Q: What chemical problem does this site on the CS domain-containing protein from Plakobranchidae pose for a binder?

A: It mixes aromatic and aliphatic side chains with charged groups and exposed backbone, spread over strands, loops and a short helix. A helical minibinder has to cover the greasy parts without leaving buried polar groups unpaired.

Q: Here are the sequences.

Target: MTDKSGYKVLKRYLEASVPKSSLNQKVVTIELCCDKLEPSENRFLPKNGTCDVKFFPDCQSLQVDLVLKDREEMTKTKYTYKVRQLPGRIVPQNCTWTVLEGKILIKLCKEEENEDWTLAVSERGVDQVGSDESS

Starting binder, 65 residues: NEAYKHYSQETLAIMAQRLINYARYKGDEEGAEWAEEMYEKVAESPELLSEEEKEEIVRRHRRIQ

Folding the sequences together gives this model.
């Protein structure tokens, strides 16, 4: 698939990693790994693309859309990461994100700061809605 | 005696992110669009922000804490 500017369009999903030590803290960290991601100097934008992180009004879901361009290969890769239901509620206005070399860091501020997400994540992953449990 | 406090680019960018998230949570489309514009400016280059815009980011952020 090629867009109007001649870029081949690829679609990918981001893989998440959660430092286990953050799961019982007020702030939970999600690392989204992307080898081709290069940060701008200020660490809030990709140097080679765009990044949008949405924390939804239900306070339990989020979505990341990352688009990276590779001028040498003439490719545009669209990455998506979705969480339909976190283990607990978050406070959207206290959540943040940054772009680092090869990853996006997402900081989730729990609504109930003493809530421990360790068991929920170990059993079902970050997204409590499985692919075969779509309710 | 405390007229204006100078904030770093990183601090303003974090404040703008929080304002975007809050405005979206409240369904405040105008607030979200404003905060998104502020974030794009500070993330690209802080000299794109006027002193009035910097002050407004800080004022709005203080209100949502």

How do they meet, and how are mutations judged?

A: The binder's first helix runs from target F44 past W97 to P92, with its second helix beside target F44 and L45. Each round mutates the binder and compares it with the incumbent, the best design so far. All structures and outcomes come from computational prediction, not measurement.

Q: I'm tempted to drop N21F. Would I miss a better binder?

A: No, predicted binding declines sharply. Binder N21, in the first helix, lies against target F55 and P92 and hydrogen-bonds to the backbone of P92 and C95. With phenylalanine there is no reliable docked structure, perhaps because the ring is too big for this spot.

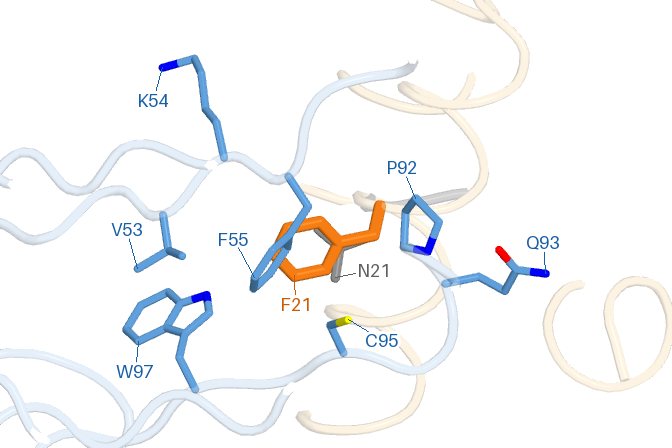
N21F overlaid on the earlier pose near target F55, P92 and C95, with the old side chain gray, the new one orange and target residues blue. Dashes in these pictures mark polar contacts in a single prediction; the discussion ignores those that don't recur across predictions.

Q: Does R18G bind more tightly or more loosely than the incumbent?

A: More tightly, by prediction, so it becomes the incumbent. Binder R18, in the first helix, rests on target Q93, which glycine only grazes. Binder I64 now reaches Q93, binder E44 meets target L45, and binder R24 no longer sits close to the like charge of target K54. Removing the long side chain may let the helices settle better.

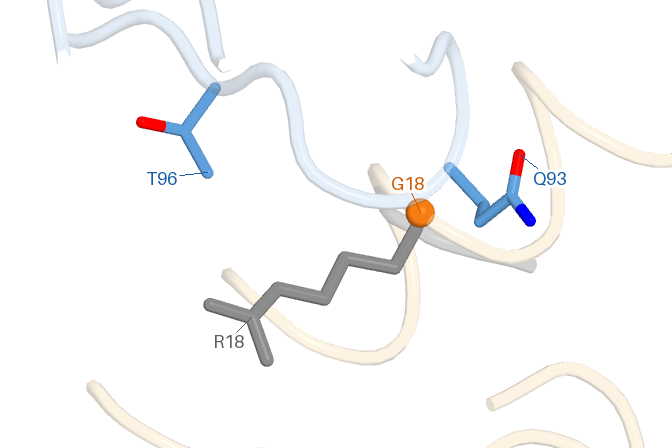
R18G with target Q93 and T96.

Q: Would ordering Y22F, A43R and E44L together give me a better binder?

A: No, one predicted to be much worse. Binder position 22 still touches target Q93. In the second helix, arginine at 43 keeps contact with target L45 but loses the backbone hydrogen bond to target N42, and leucine at 44 leaves L45. Binder Y39 also loses target F44. That end of the interface seems disturbed, but no one mutation can be blamed.

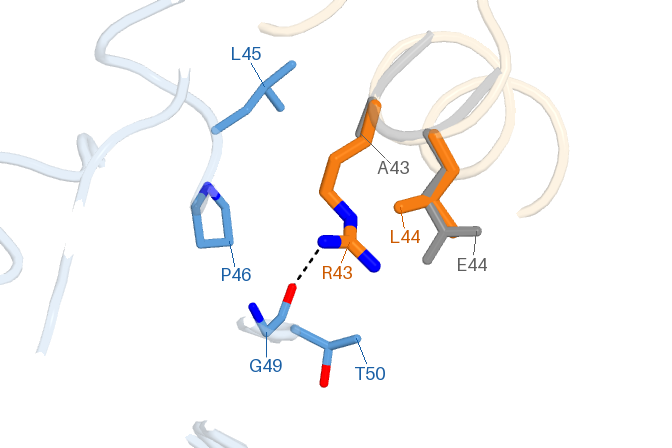
A43R and E44L, with the old binder overlaid on the new pose, near target L45 and P46.

Q: What's the likely effect of E10F?

A: Likely a large loss in binding. Binder E10, early in the first helix, lies against target F44 and forms a salt bridge with target R43. Phenylalanine keeps the F44 contact but cannot pair with a charge, and binder E44 slips off target L45. An acid may suit this positively charged neighborhood better than a ring.

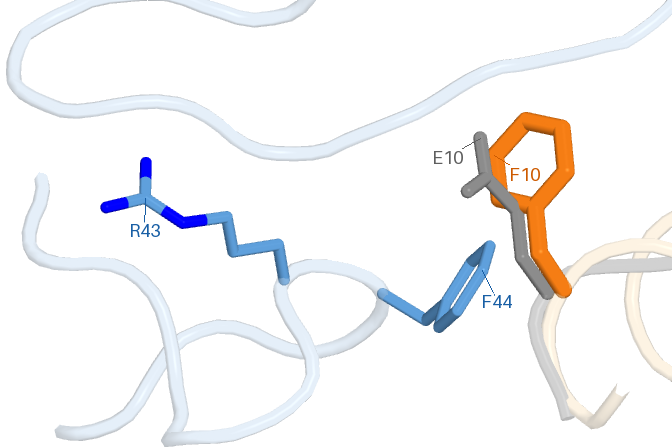
E10F with target R43 and F44.

Q: Is it correct that R24E with Q65T outperforms the incumbent?

A: No, it is predicted to underperform badly, with no dependable pose. Binder R24, in the first helix, makes a salt bridge with target D52 and a hydrogen bond to the target V53 backbone; the binder's terminal Q65 hydrogen-bonds to target N94. An acid facing D52 is the natural suspect, though the two mutations aren't separated.

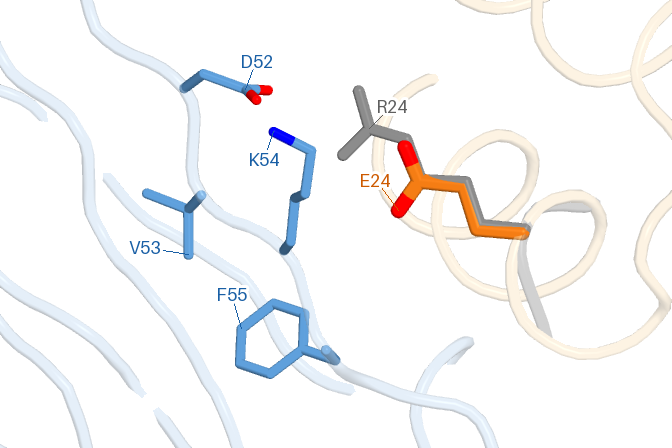
R24E overlaid on the earlier pose near target D52, V53 and K54.

Q: How does binding shift with Q17I and N21M?

A: Far downward in the prediction, and the binder's placement is uncertain. Binder Q17, midway along the first helix, lies on target W97 and hydrogen-bonds to its backbone, while binder N21 bonds to the backbone of target P92 and C95. Neither hydrophobic replacement can make those side-chain bonds, and methionine may also crowd position 21.

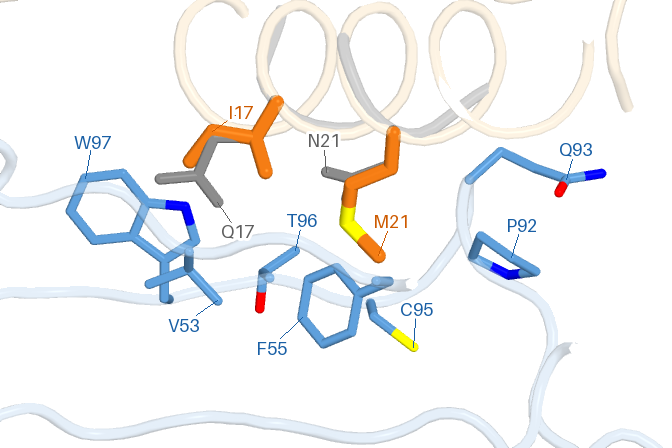
Q17I and N21M overlaid on the earlier pose near target P92, C95 and W97.

Q: Would skipping I14Q, Y25W and Y39I as a set cost me a better binder?

A: No, expected binding falls steeply. In the first helix, glutamine at 14 contacts target T96 more fully, and tryptophan at 25 covers target P57, C59 and P92 as tyrosine does. In the second, isoleucine at 39 gives up tyrosine's contacts with target F44 and W97, including a backbone hydrogen bond. Binder V42 picks up F44, but binder E10 and E44 lose target R43 and L45. Losing Y39 is a plausible cause, though it isn't isolated.

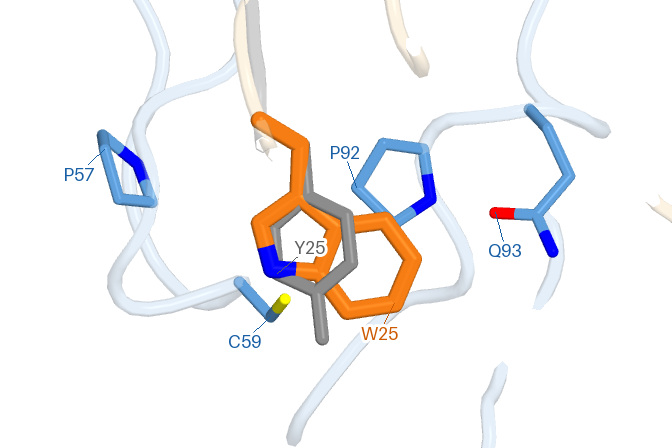
Y25W with target P57, C59 and P92.

Q: Is Y22H tighter or looser than the incumbent?

A: Looser, according to the model. Tyrosine and histidine at this first-helix position both rest against target Q93, so the contacts don't explain the loss. The smaller, more polar ring may simply cover Q93 less well.

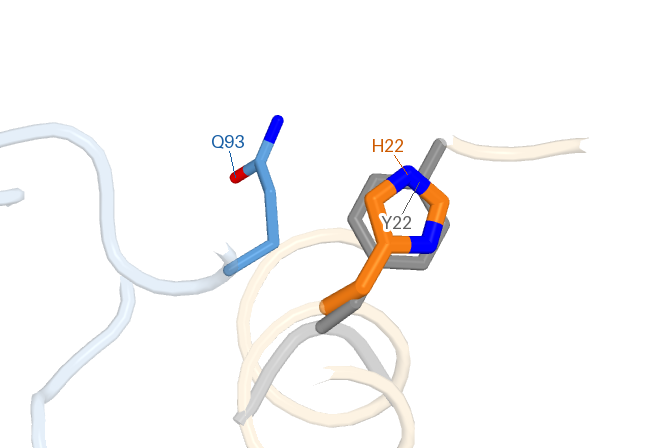
Y22H with target Q93.

Q: Would I get a better binder by ordering Q9D with R24Y?

A: No, a far worse one is predicted, without a trustworthy pose. Binder Q9, in the first helix, only brushes target N42, whereas binder R24 engages target D52 and the V53 backbone. Tyrosine cannot form that salt bridge. Both failed replacements of R24 point to the arginine, but each comes with another mutation.

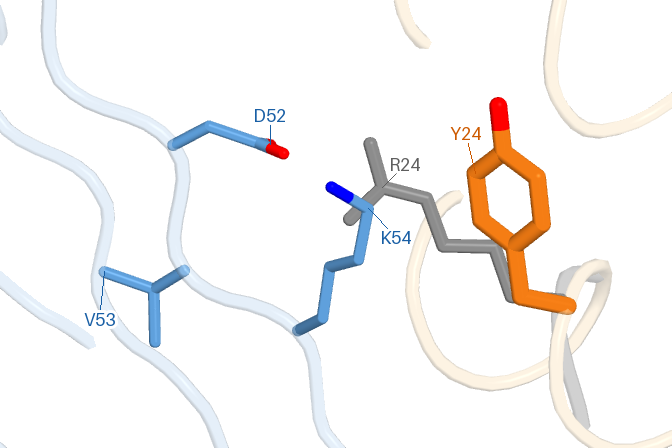
R24Y overlaid on the earlier pose near target D52, V53 and K54.

Q: What is A13Y likely to do?

A: Likely weaken binding. Binder A13, in the first helix, sits against target F44. Tyrosine keeps that contact and adds a hydrogen bond to the F44 backbone, but binder Y39 loses those same two interactions and meets target L45 instead. The new ring appears to displace a neighbor, so its extra bond is only an exchange.

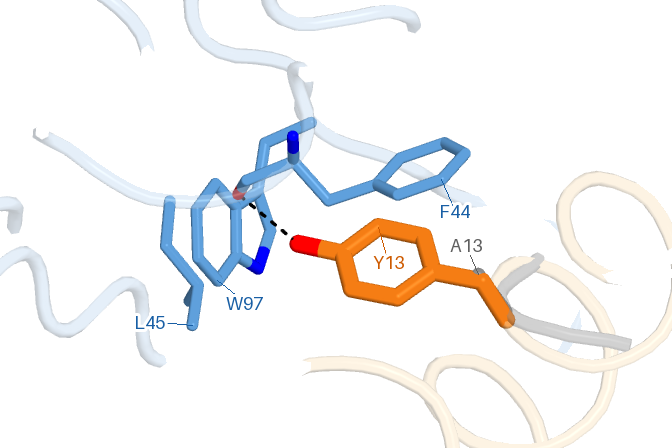
A13Y with target F44, L45 and W97.

Q: Is it fair to say N21G outperforms the incumbent?

A: No, predicted performance is on par, and the incumbent stays. Glycine loses asparagine's hydrogen bonds and only skims target P92 and Q93, while binder R24 loses its salt bridge to target D52. The contacts don't explain this tolerance. It suggests those bonds are dispensable, and that a poorly fitting side chain at 21 costs more than an absent one.

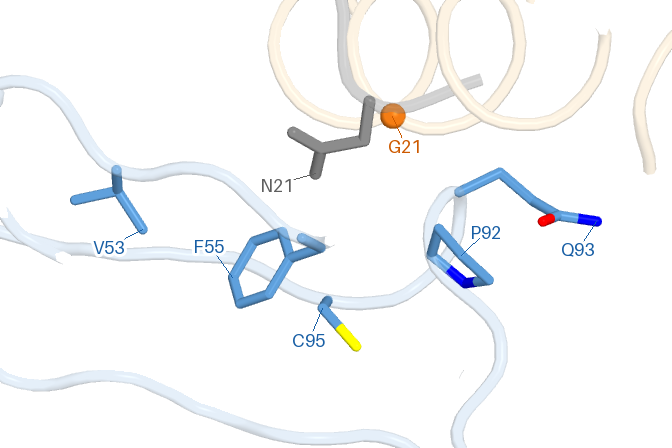
N21G with target F55, P92, Q93 and C95.

Q: Does binding shift with E40Y and S45G?

A: It shifts upward in the prediction, and both join the incumbent. Binder E40, in the second helix, has no lasting target contact, while tyrosine reaches target L45. Position 45, in the binder's following loop, stays off the target either way. Binder E44 leaves L45, and binder E10 loses its salt bridge to target R43, so that bridge is not essential. Covering the leucine with a ring may help, but so may a more flexible loop.

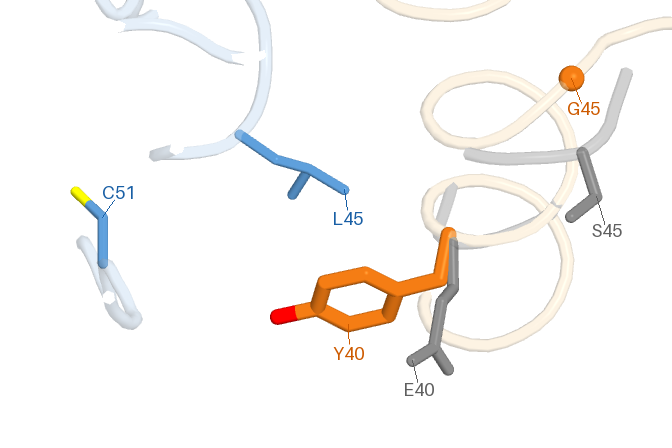
E40Y and S45G with target L45 and C51.

Q: If I drop N21D, do I miss a better binder?

A: No, predicted binding collapses, and no convincing pose emerges. Aspartate is about asparagine's size but lacks the amide that donates hydrogen bonds to the backbone of target P92 and C95. Since glycine is tolerated, the likelier problem is a negative charge pressed against backbone carbonyls.

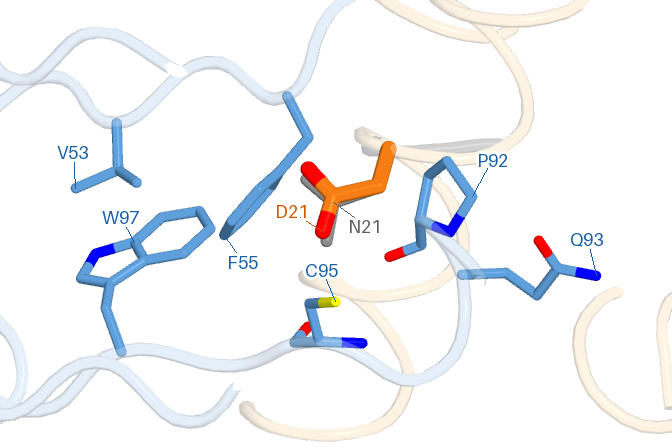
N21D overlaid on the earlier pose near target F55, P92 and C95.

Q: Do A13F, V42Y and Q65Y together tighten or loosen binding?

A: They are predicted to loosen it. Phenylalanine at 13 adds target N42 to alanine's F44 contact, while binder position 42, in the second helix, stays clear of the target. Binder Q65 only grazes target N94, whereas tyrosine lies on target Q93 and bonds to its backbone. Binder Y40 also gains a hydrogen bond to the target C51 backbone. These added contacts don't explain a loss, although A13Y also hints that a ring fits poorly at 13.

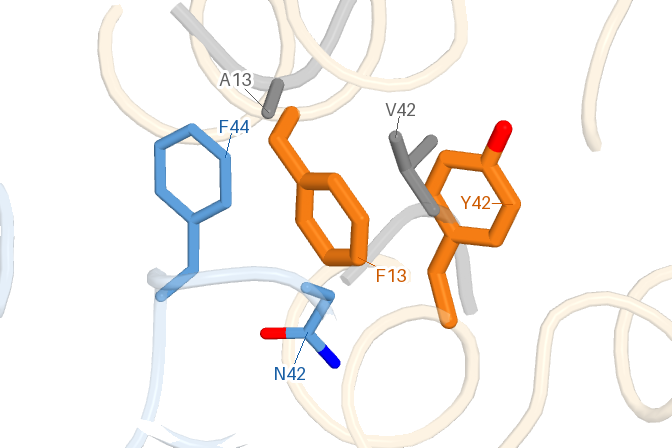
A13F and V42Y with target N42 and F44.

Q: Would ordering E10R with E44N improve on what I have?

A: No, the prediction is a much weaker binder. Arginine at 10 touches target F44 as glutamate does, and asparagine at 44 only brushes target N42 and L45, where glutamate brushes L45. The contacts change little. A positive charge near target R43 might be unfavorable, but that is an inference from a double mutation.

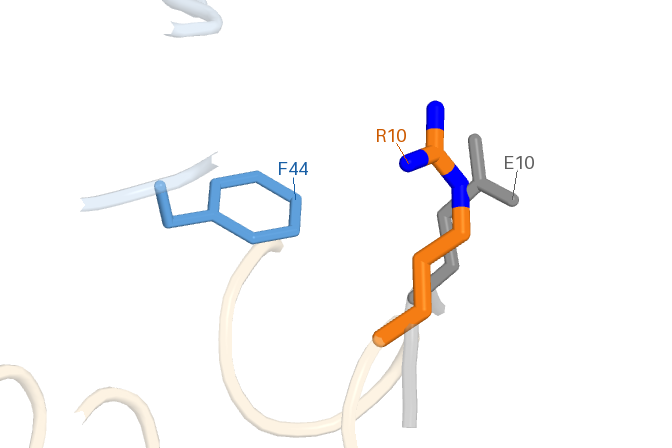
E10R with target F44.

Q: What effect is likely from N21Q with Y22V?

A: Likely a severe loss, with no well-defined complex. Glutamine keeps the amide of binder N21 but is one carbon longer, which may overshoot the backbone of target P92 and C95. Valine removes the ring that lies on target Q93 and is less suited to a helix. Either could be responsible.

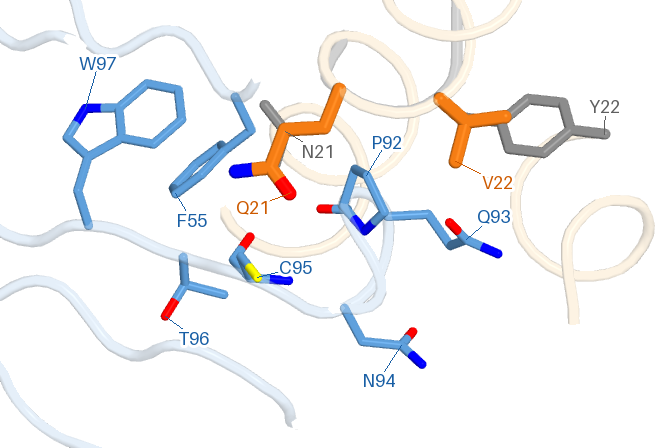
N21Q and Y22V overlaid on the earlier pose near target P92, Q93 and C95.

Q: Is it correct that A43L with E52A and V58A outperforms the incumbent?

A: Yes, it is predicted to, and all three are carried forward. Binder A43 touches only target L45; leucine spans target N42, F44 and L45, and its backbone hydrogen-bonds to N42. Binder Q17 gains target F44, while binder Y39 leaves F44 and binder Y40 largely leaves L45. Positions 52 and 58, in the binder's third helix, have no stable target contact before or after. Leucine filling this greasy corner is the most direct explanation, though the alanines may contribute.

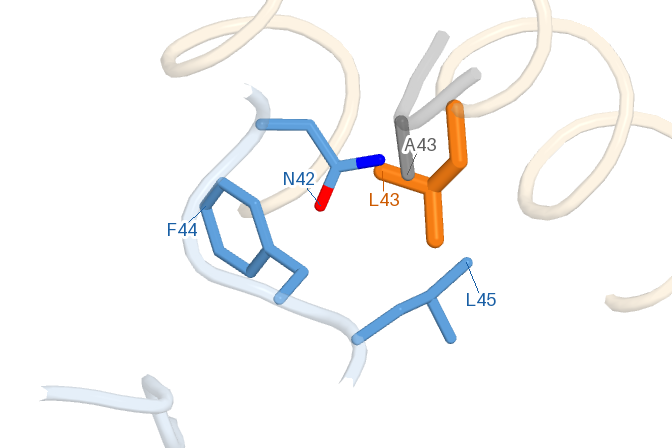
A43L with target N42, F44 and L45.

Q: Which way does binding move, if at all, with Y39R, Y40F and L43I?

A: Steeply downward by prediction, and the docking becomes unreliable. Binder Y39 lies on target W97, binder Y40 grazes target L45, and binder L43 covers target N42, F44 and L45. Arginine puts a charge in place of an aromatic contact, phenylalanine drops a hydroxyl, and isoleucine branches closer to the helix backbone. Their effects can't be separated.

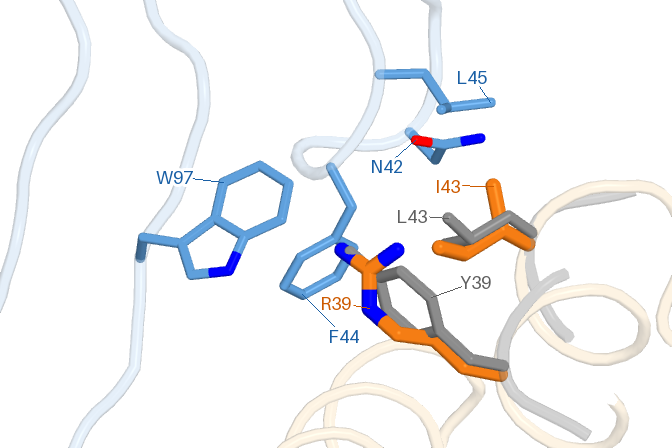
L43I and Y39R with target N42, F44, L45 and W97.

Q: Which design is best overall?

A: The one carrying R18G, E40Y, A43L, S45G, E52A and V58A. It is predicted to bind far better than the start, with a confidently modelled interface.

Final binder: NEAYKHYSQETLAIMAQGLINYARYKGDEEGAEWAEEMYYKVLEGPELLSEAEKEEIARRHRRIQ

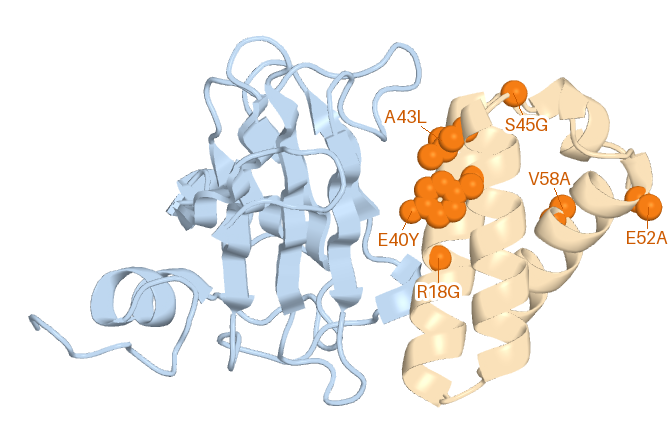
The final complex, target pale blue and binder pale orange, with side chains that differ from the start as orange spheres.

Q: What does this target want from a binder?

A: The predictions favor nonpolar cover for target F44 and L45, from binder A13, I14 and L43, with an acid at binder position 10 alongside. They favor keeping binder Q17 and Y39 against target W97, tyrosines at 22 and 25 against target Q93 and the P57, C59 and P92 patch, and binder R24 facing target D52. Several of these preferences rest on combined mutations or contacts alone.

Binder position 21 suits a small neutral residue: asparagine bonds to the target backbone, and glycine does about as well. Glycine is favored over arginine at 18, where its arrival lets binder I64 reach target Q93. The predictions argue against bulk or negative charge at 21, rings at 10 or 13, histidine at 22, and probably any loss of R24 or Y39.